# A nanobody against a YbaB/EbfC family protein: notebook of sequence changes

The target is a YbaB/EbfC family nucleoid-associated protein from Streptomyces; the sequence shown may be a single domain of it.

Target: MPERESVDFTSLAVQAQQMQDRLSEVQADMAAVEAVGHGGGGLVTATVSGEGRLVALRMDPSVIDPADPETLTDMIIAAVDGAHLAVAKERLKHMTDVTDSIGGIVDRLHRSTSDAGPGVTPVFPSRRERPSAARPTRRQR

Starting nanobody: QVQLQESGGGLVQAGGSLRLSCAASGSIVSKRMMTWYRQAPGKQREWVATMRRSGGTLYASSVEGRFTLSRDNAKNTVYLQMNSLKPEDTAVYYCNLVKRGRDYWGQGTQVTVSS

The two are predicted to dock like this:
């Protein structure tokens, strides 16, 4: 009987490690993002990191008015809030990349277990399609 | 909470004049810095003019001497008088204020200056 039904634990371990490596890489990328928010249409700008730290704050001299500190305070808050929103958008973009990467790993895992076909139901991947081919040997990646 | 509405835009020949209005909801015009911006197609938004809470005014060098800010606190409205208009002034003009950490913008009013 070809190896269509058996589960290749070595291949599963490799693919699990690839998923872990990808997740670690995405986490590092998300922590490294920085984004800028604007207050007063750009008269105040704030830069926030993926870790949530306020990294930079810039203001046009025109908003510095001792007779009106409330306007400056409001513009700073608006800029900081905008920067956090911008960071959140960048982090969501990286989460989409993780979802795509996981889908690819799941698809490869599904094909590997389907080709091996040992009667063990795969725990991780959805069935897609496959080369259920009875290539019993070279096989499996 | 704060609503801003610009008006007064239109098509005008070079050398002409327009007066833009920015009407705000509530009694806020005398209590906040009010700023005009403009954005031409394909370009970044550009600062045009600022009225400080005190009533002092500041202008971008490209419009100084041609544009004049004023306000009517009873009508809760800021005006931008634009004279000696040039084709380069063609843009959507927006007014802005900030209150309680939030930017408020109007919908914009189109100004088109033909040569």
């Amino acid at each position: 009987m070809p190896e269509r039904e058996s589960v290749d634990f070595t291949s599963l371990a490799v693919q699990a490690q690839q998923m872990q490596d990808r997740l670690s890489e995405v986490q590092a990328d998300m922590a490294a993002v920085e984004a800028v928010g604007h207050g007063g249409g750009g008269l105040v700008t704030a830069t926030v990191s993926g870790e949530g730290r306020l990294v930079a704050l810039r203001m046009d001299p025109s908003v510095i008015d001792p007779a009106d500190p409330e306007t400056l305070t409001d513009m700073i808050i608006a800029a900081v809030d905008g920067a956090h929103l911008a960071v959140a958008k960048e982090r969501l973009k990286h989460m989409t990349d993780v979802t795509d990467s996981i889908g690819g790993i799941v698809d490869r895992l599904h094909r590997s277990t389907s080709d091996a076909g040992p009667g063990v139901t795969p725990v991780f991947p959805s069935r897609r399609e496959r080369p259920s081919a009875a290539r019993p040997t070279r096989r499996q990646r | 909470q704060v609503q801003l509405q610009e008006s007064g835009g239109g098509l005008v020949q070079a050398g002409g004049s327009l007066r833009l209005s920015c009407a705000a909801s509530g009694s806020i015009v005398s209590k906040r810095m009010m700023t005009w911006y403009r954005q031409a197609p394909g370009k970044q938004r550009e600062w045009v003019a600022t009225m400080r809470r005190s009533g002092g005014t500041l202008y971008a060098s490209s419009v100084e001497g041609r544009f004049t800010l004023s306000r009517d606190n009873a009508k809760n409205t800021v005006y931008l008088q634009m004279n000696s208009l040039k084709p380069e002034d063609t843009a959507v003009y927006y007014c802005n204020l900030v209150k309680r950490g939030r930017d408020y913008w109007g919908q914009g009013t189109q100004v088109t200056v033909s040569s």

No experiment has tested anything described here: the structures and the effects of each change alike are computed predictions.

## Trial 1: R32L, R53L and D103G

On the matter of R32L, R53L and D103G, made together on the starting nanobody (the first parent), predicted binding suffered badly. Numbering here runs straight along each chain, not by an antibody scheme. In the parent, Arg32 in the first binding loop (CDR1) formed a salt bridge with the target's Asp74, and Arg53 in CDR2 formed one with Asp68. Asp103 in CDR3 lay against Gly39, its side chain hydrogen-bonding to the backbone of Gly40 and Gly41. The triple variant had no reliably modelled placement on the target. Leucine and glycine side chains carry no charge, so losing both salt bridges and the Asp103 bonds probably contributed, in shares that cannot be separated. The parent stayed.

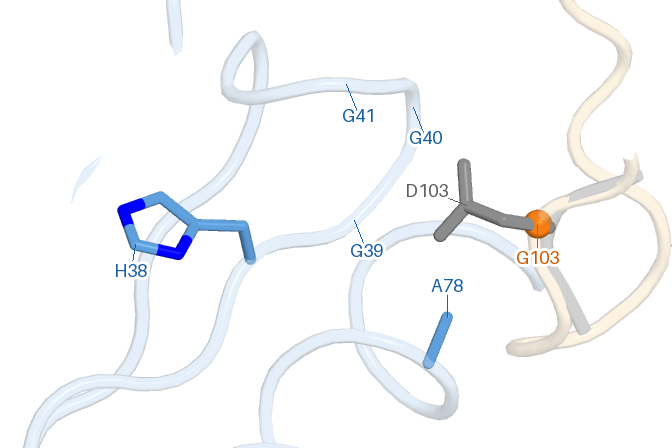
D103G, with the old side chain in gray, the new one in orange and target residues His38, Gly39, Gly40, Gly41 and Ala78 in blue, the variant laid onto the earlier design's pose. Throughout, dashed lines are the polar contacts of just the one model drawn; only those that persist from model to model count as bonds in the text.

## Trial 2: R32N, R100L and G101I

Entry: R32N, R100L and G101I, binder against the target: a large predicted regression from the parent. Arg32 again gave up its salt bridge with Asp74, this time for a neutral asparagine. The other two positions sit in CDR3, where Arg100 and Gly101 each made a hydrogen bond to Asp74 through their own backbone, and Gly101 made another, backbone to backbone, with the target's Ala78. No dependable pose remained for the variant. Isoleucine is far bulkier than glycine and may have crowded this close contact, but the trial does not isolate it. The parent was kept.

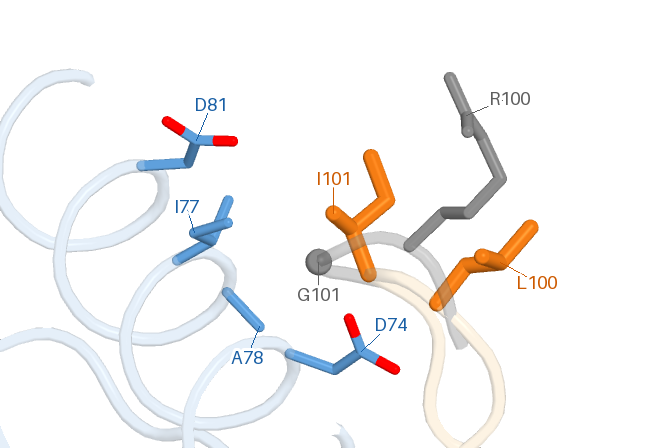
G101I and R100L, with target residues Asp74, Ile77, Ala78 and Asp81.

## Trial 3: R53A, N96Y and K99L

Logged R53A, N96Y and K99L. Predicted affinity for the target worsened greatly. Arg53 had paired with Asp68, and alanine can neither carry that charge nor reach as far. In CDR3, Asn96 rested on the target's Gly40, while Lys99 made only slight contact with Asp74. With all three replaced, the model gave no trustworthy arrangement of the two chains. Loss of the Arg53 salt bridge is a plausible part of the cause; whether Tyr96 or Leu99 did harm of its own is unknown. The parent did not change.

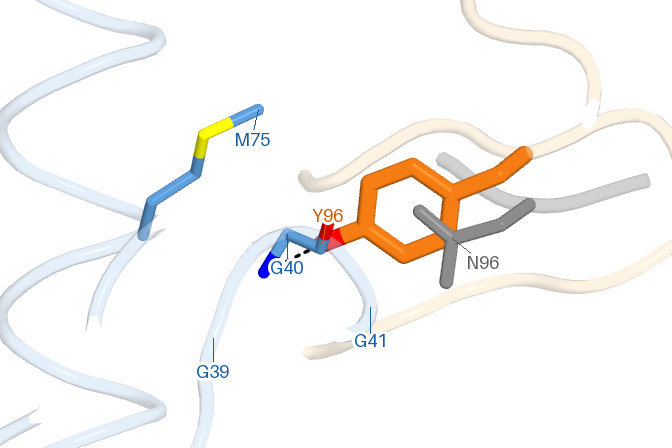
N96Y, with target residues Gly39, Gly40, Gly41 and Met75.

## Trial 4: R32H, M33Y and G101L

The R32H, M33Y and G101L mutations together severely compromised predicted affinity for the target. Arg32 held its salt bridge with Asp74, and its neighbor Met33 lay against Val63 and Thr71. Gly101 supplied the backbone hydrogen bonds to Asp74 and Ala78. The variant's position on the target could not be modelled with confidence. Histidine is at most partly charged near neutral pH, so it is probably a weaker partner for Asp74 than arginine, though the tyrosine and the larger residue at 101 may have mattered as much. The parent carried on.

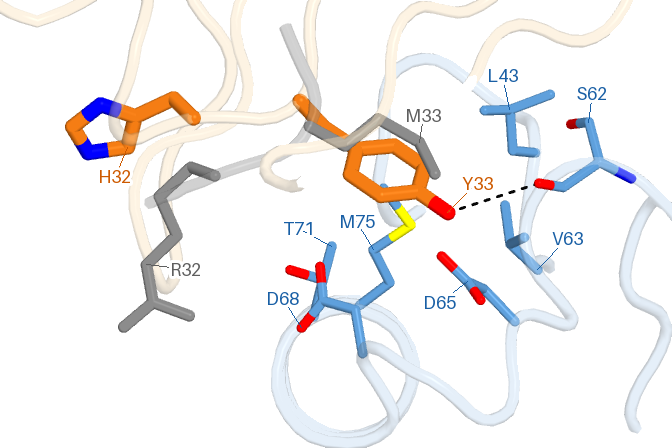
M33Y and R32H, with target residues Leu43, Ser62, Val63, Asp65, Asp68, Thr71 and Met75.

## Trial 5: R53K

With R53K, the predicted hold of the binder on the target tightened. This was a single change in CDR2. Arg53 had both lain against Asp68 and formed a salt bridge with it; Lys53 kept the contact, but the salt bridge was no longer seen in the model. On contacts alone that looks like a loss, so they do not explain the gain. What can be said is that lysine keeps the positive charge, which still suits a surface carrying Asp68. R53K was carried forward, and the new parent had Lys53.

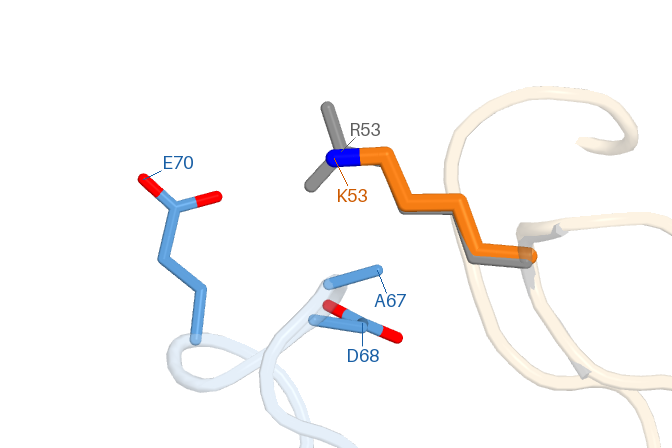
R53K, with target residues Ala67, Asp68 and Glu70, the old binder laid onto the new pose.

## Trial 6: M33P

With M33P, predicted binding weakened. Met33 in CDR1 had touched both Val63 and Thr71 on the target; Pro33 kept only Thr71. Asp103, far along the chain in CDR3, gained a contact with Gly40, which did not make up the difference. Proline is smaller and more rigid than methionine, and the likely cost was the lost nonpolar contact with Val63. The parent kept Met33.

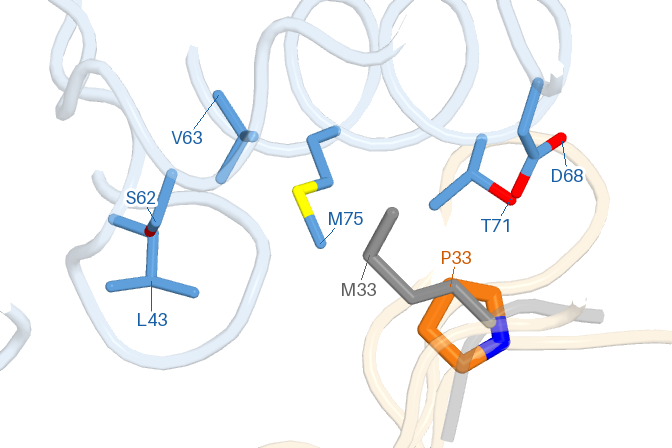
M33P, with target residues Leu43, Ser62, Val63, Asp68, Thr71 and Met75.

## Trial 7: D103T

On the matter of D103T, predicted binding suffered heavily. Here Asp103 was changed alone. Its side chain had hydrogen-bonded to the backbone of Gly40 and Gly41 and rested on Gly39. Thr103 kept the bond to Gly40 but lost the one to Gly41 and the contact with Gly39. Threonine can still hydrogen-bond but has no negative charge, and that missing charge may be what counted. The parent kept Asp103.

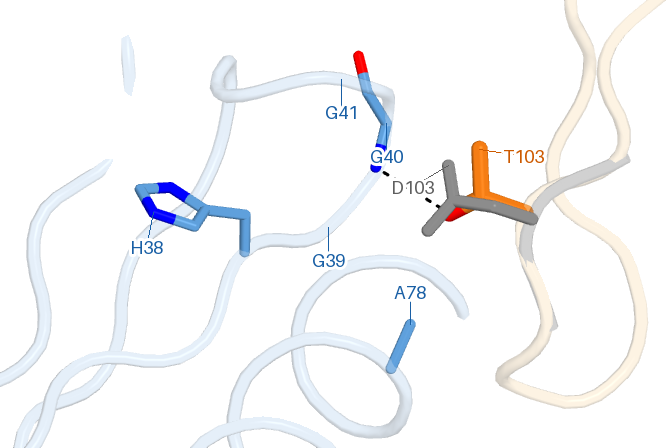
D103T, with target residues His38, Gly39, Gly40, Gly41 and Ala78.

## Trial 8: N96L

Entry: N96L, binder against the target: a predicted improvement on the parent. In the Lys53 parent, Asn96 only grazed Gly40 and Gly41. Leu96 settled firmly against Gly40. Nearby in CDR3, the model also showed Gly101 bonding backbone to backbone with Ala78, and Asp103 touching Gly40. Leucine is nonpolar where asparagine is polar, which probably suits close contact with a glycine that has no side chain to pair with. N96L was carried forward beside Lys53.

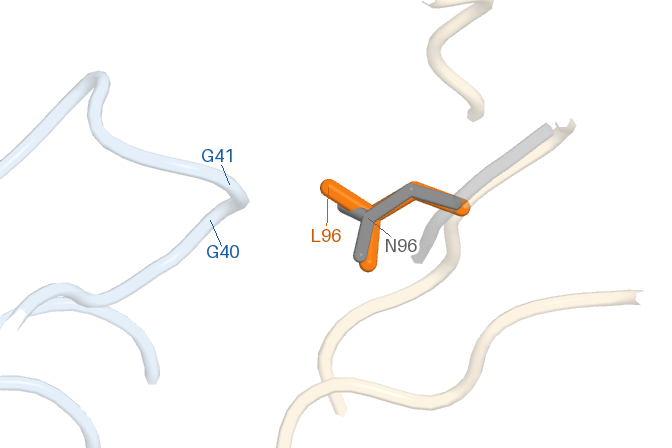
N96L, with target residues Gly40 and Gly41.

## Trial 9: R52N, L96F and V98I

Logged R52N, L96F and V98I. Predicted affinity for the target worsened greatly. Arg52 in CDR2 had done several jobs: its side chain hydrogen-bonded to the backbone of Ser62, lay against Asp65 and formed a salt bridge with it. In CDR3, Leu96 touched Gly40 and Val98 touched Asp74 and Met75. The changed nanobody could not be placed dependably. Asparagine is shorter than arginine and uncharged, so the loss at 52 is a reasonable suspect, but the two CDR3 changes cannot be cleared. The parent stayed.

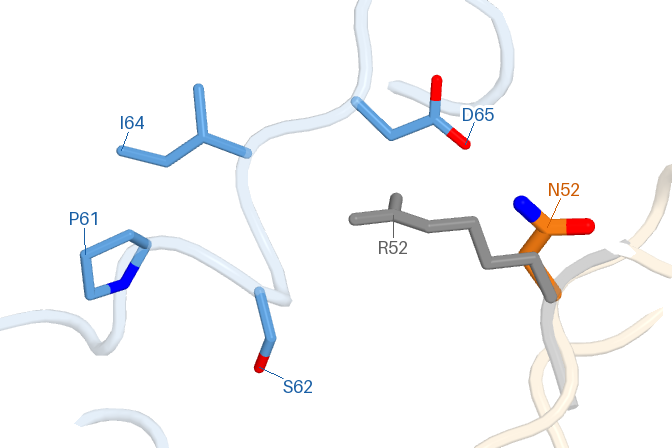
R52N, with target residues Pro61, Ser62, Ile64 and Asp65, the variant laid onto the earlier design's pose.

## Trial 10: M34I

The M34I mutation spared predicted affinity for the target. Met34 belongs to CDR1 but had no lasting contact with the target, and Ile34 had none either. One nonpolar side chain replaced another away from the interface, which fits the flat result. With nothing gained, the parent kept Met34.

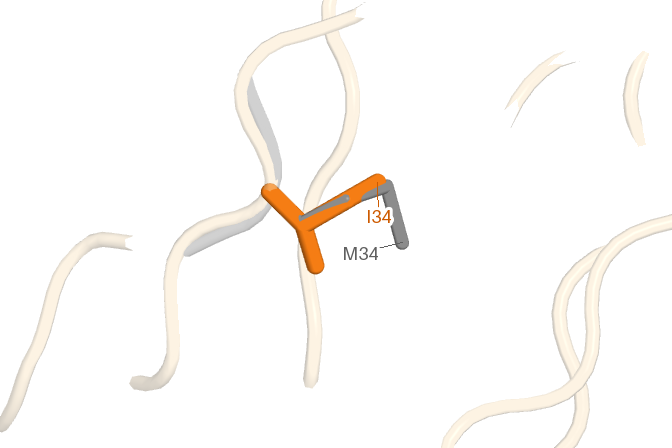
M34I, where no target residue is close enough to be drawn.

## Trial 11: D103Q

With D103Q, the predicted hold of the binder on the target loosened greatly. In this parent Asp103 lay against Gly39 and Gly40 and hydrogen-bonded through its side chain to the backbone of Gly40 and Gly41. For Gln103 no reliable pose was found. Glutamine is polar and can hydrogen-bond, but it is longer than aspartate and neutral. As with threonine, polarity without the negative charge was apparently not enough. Asp103 remained in the parent.

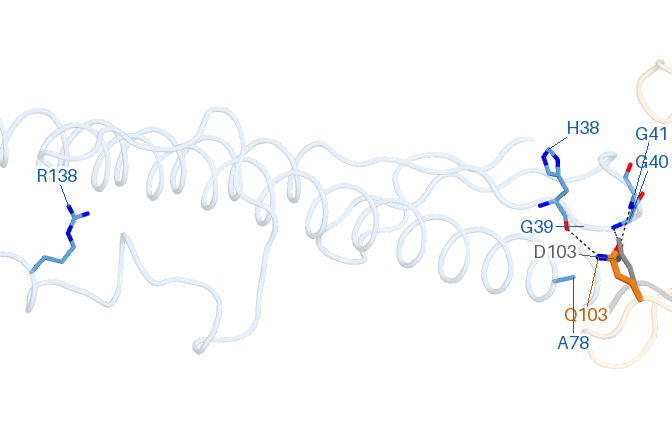
D103Q, with target residues His38, Gly39, Gly40, Gly41, Ala78 and Arg138.

## Trial 12: D103K

With D103K, predicted binding weakened greatly. The same Asp103 contacts with Gly39, Gly40 and Gly41 were at stake, and the model again lost any convincing placement. Lysine is longer and reverses the charge, so the result agrees with the idea that this spot needs a short, negative side chain. The parent was unchanged.

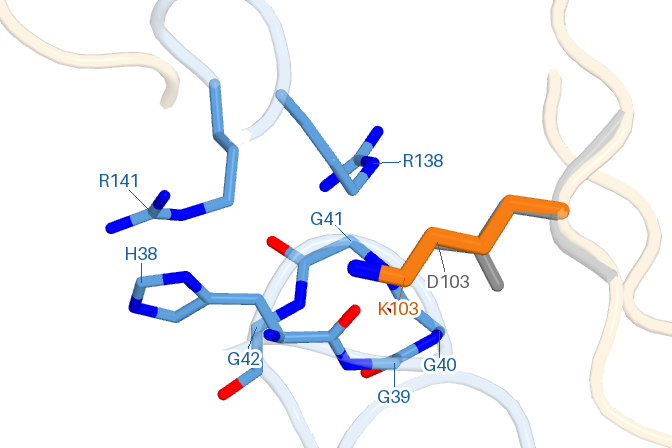
D103K, with target residues His38, Gly39, Gly40, Gly41, Gly42, Arg138 and Arg141, the variant laid onto the earlier design's pose.

## Trial 13: I28N

On the matter of I28N, predicted binding was essentially unaffected. Ile28 lies near the start of CDR1 and made no stable contact with the target; neither did Asn28. Even a switch from nonpolar to polar mattered little here, presumably because the side chain does not meet the target. The parent kept Ile28.

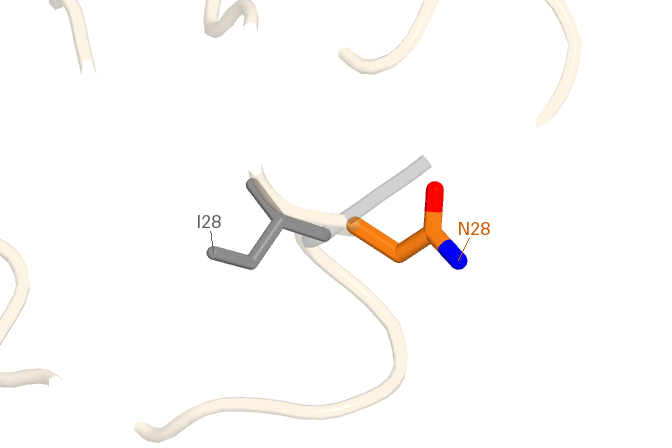
I28N, where no target residue is close enough to be drawn.

## Trial 14: L96F, G101Q and R102Y

Entry: L96F, G101Q and R102Y, binder against the target: a large predicted regression from the parent. All three sit in CDR3. Leu96 had rested on Gly40, Gly101 had made its backbone bonds to Asp74 and Ala78, and Arg102 had lightly touched the same two residues. The variant gave no pose worth trusting. Glutamine's added bulk at 101 may have disturbed the close backbone pairing, but Phe96 and Tyr102 came with it, so the blame stays shared. The parent held.

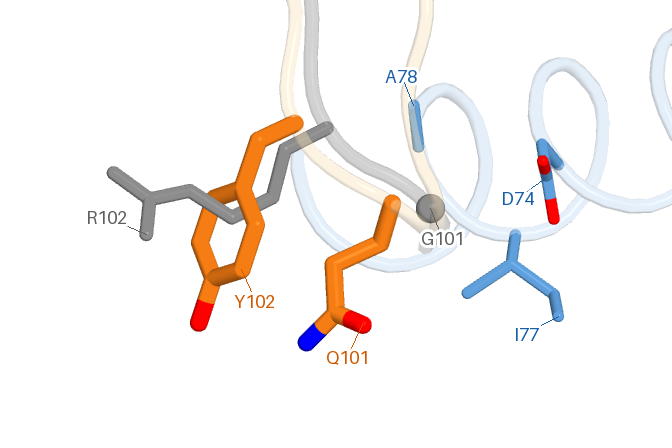
G101Q and R102Y, with target residues Asp74, Ile77 and Ala78.

## Trial 15: M34I, G56E and R100Y

Logged M34I, G56E and R100Y. Predicted affinity for the target improved. Neither Ile34 nor Glu56, in CDR2, had a steady contact with the target, before or after. Tyr100 kept the hydrogen bond that Arg100's backbone had made to Asp74, as a bond from the backbone can survive a change of side chain. Met33 gained contact with Val63, while Arg52 lost its salt bridge with Asp65. M34I had been neutral alone on this same parent, so the gain probably came from G56E, R100Y or the combination; the contacts do not say which. All three changes were carried forward.

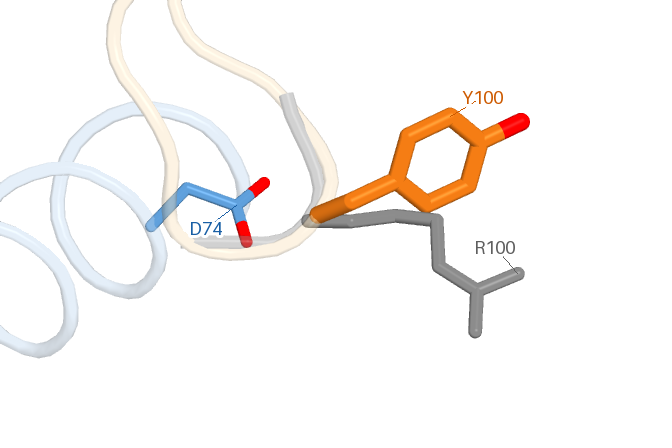
R100Y, with target residue Asp74.

## The final design

The nanobody from trial 15 was the best overall, with predicted binding far better than the start. It carries R53K, N96L, M34I, G56E and R100Y.

Final nanobody: QVQLQESGGGLVQAGGSLRLSCAASGSIVSKRMITWYRQAPGKQREWVATMRKSGETLYASSVEGRFTLSRDNAKNTVYLQMNSLKPEDTAVYYCLLVKYGRDYWGQGTQVTVSS

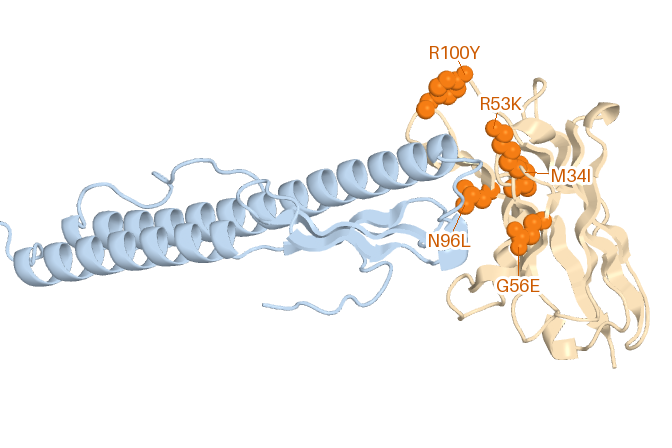
The whole final complex, with the target in pale blue, the binder in pale orange and the side chains that differ from the start as orange spheres.

## What this target wants from a binder

The clearest lesson is at Asp103. The predictions favor a short, negatively charged side chain facing the backbone of Gly40 and Gly41: threonine, glutamine and lysine each failed there alone. Beside it, position 96 favors leucine over asparagine against Gly40; tyrosine and phenylalanine appeared only in failed combinations, so aromatic residues there remain doubtful rather than excluded.

The target's acidic residues favor positive charge opposite them. Lysine at 53, near Asp68, was preferred to arginine even without a modelled salt bridge. Arg32 opposite Asp74 and Arg52 near Ser62 and Asp65 are best kept, though their replacements were tried only alongside other changes. At 33, methionine reaching Val63 and Thr71 was favored over proline.

Gly101 is best left small, since every larger residue tried there came in a failed group. Position 100 bonds through its backbone and can accept tyrosine, at least in the final combination. Positions 28 and 34 do not meet the target, and changing them alone is expected to do little.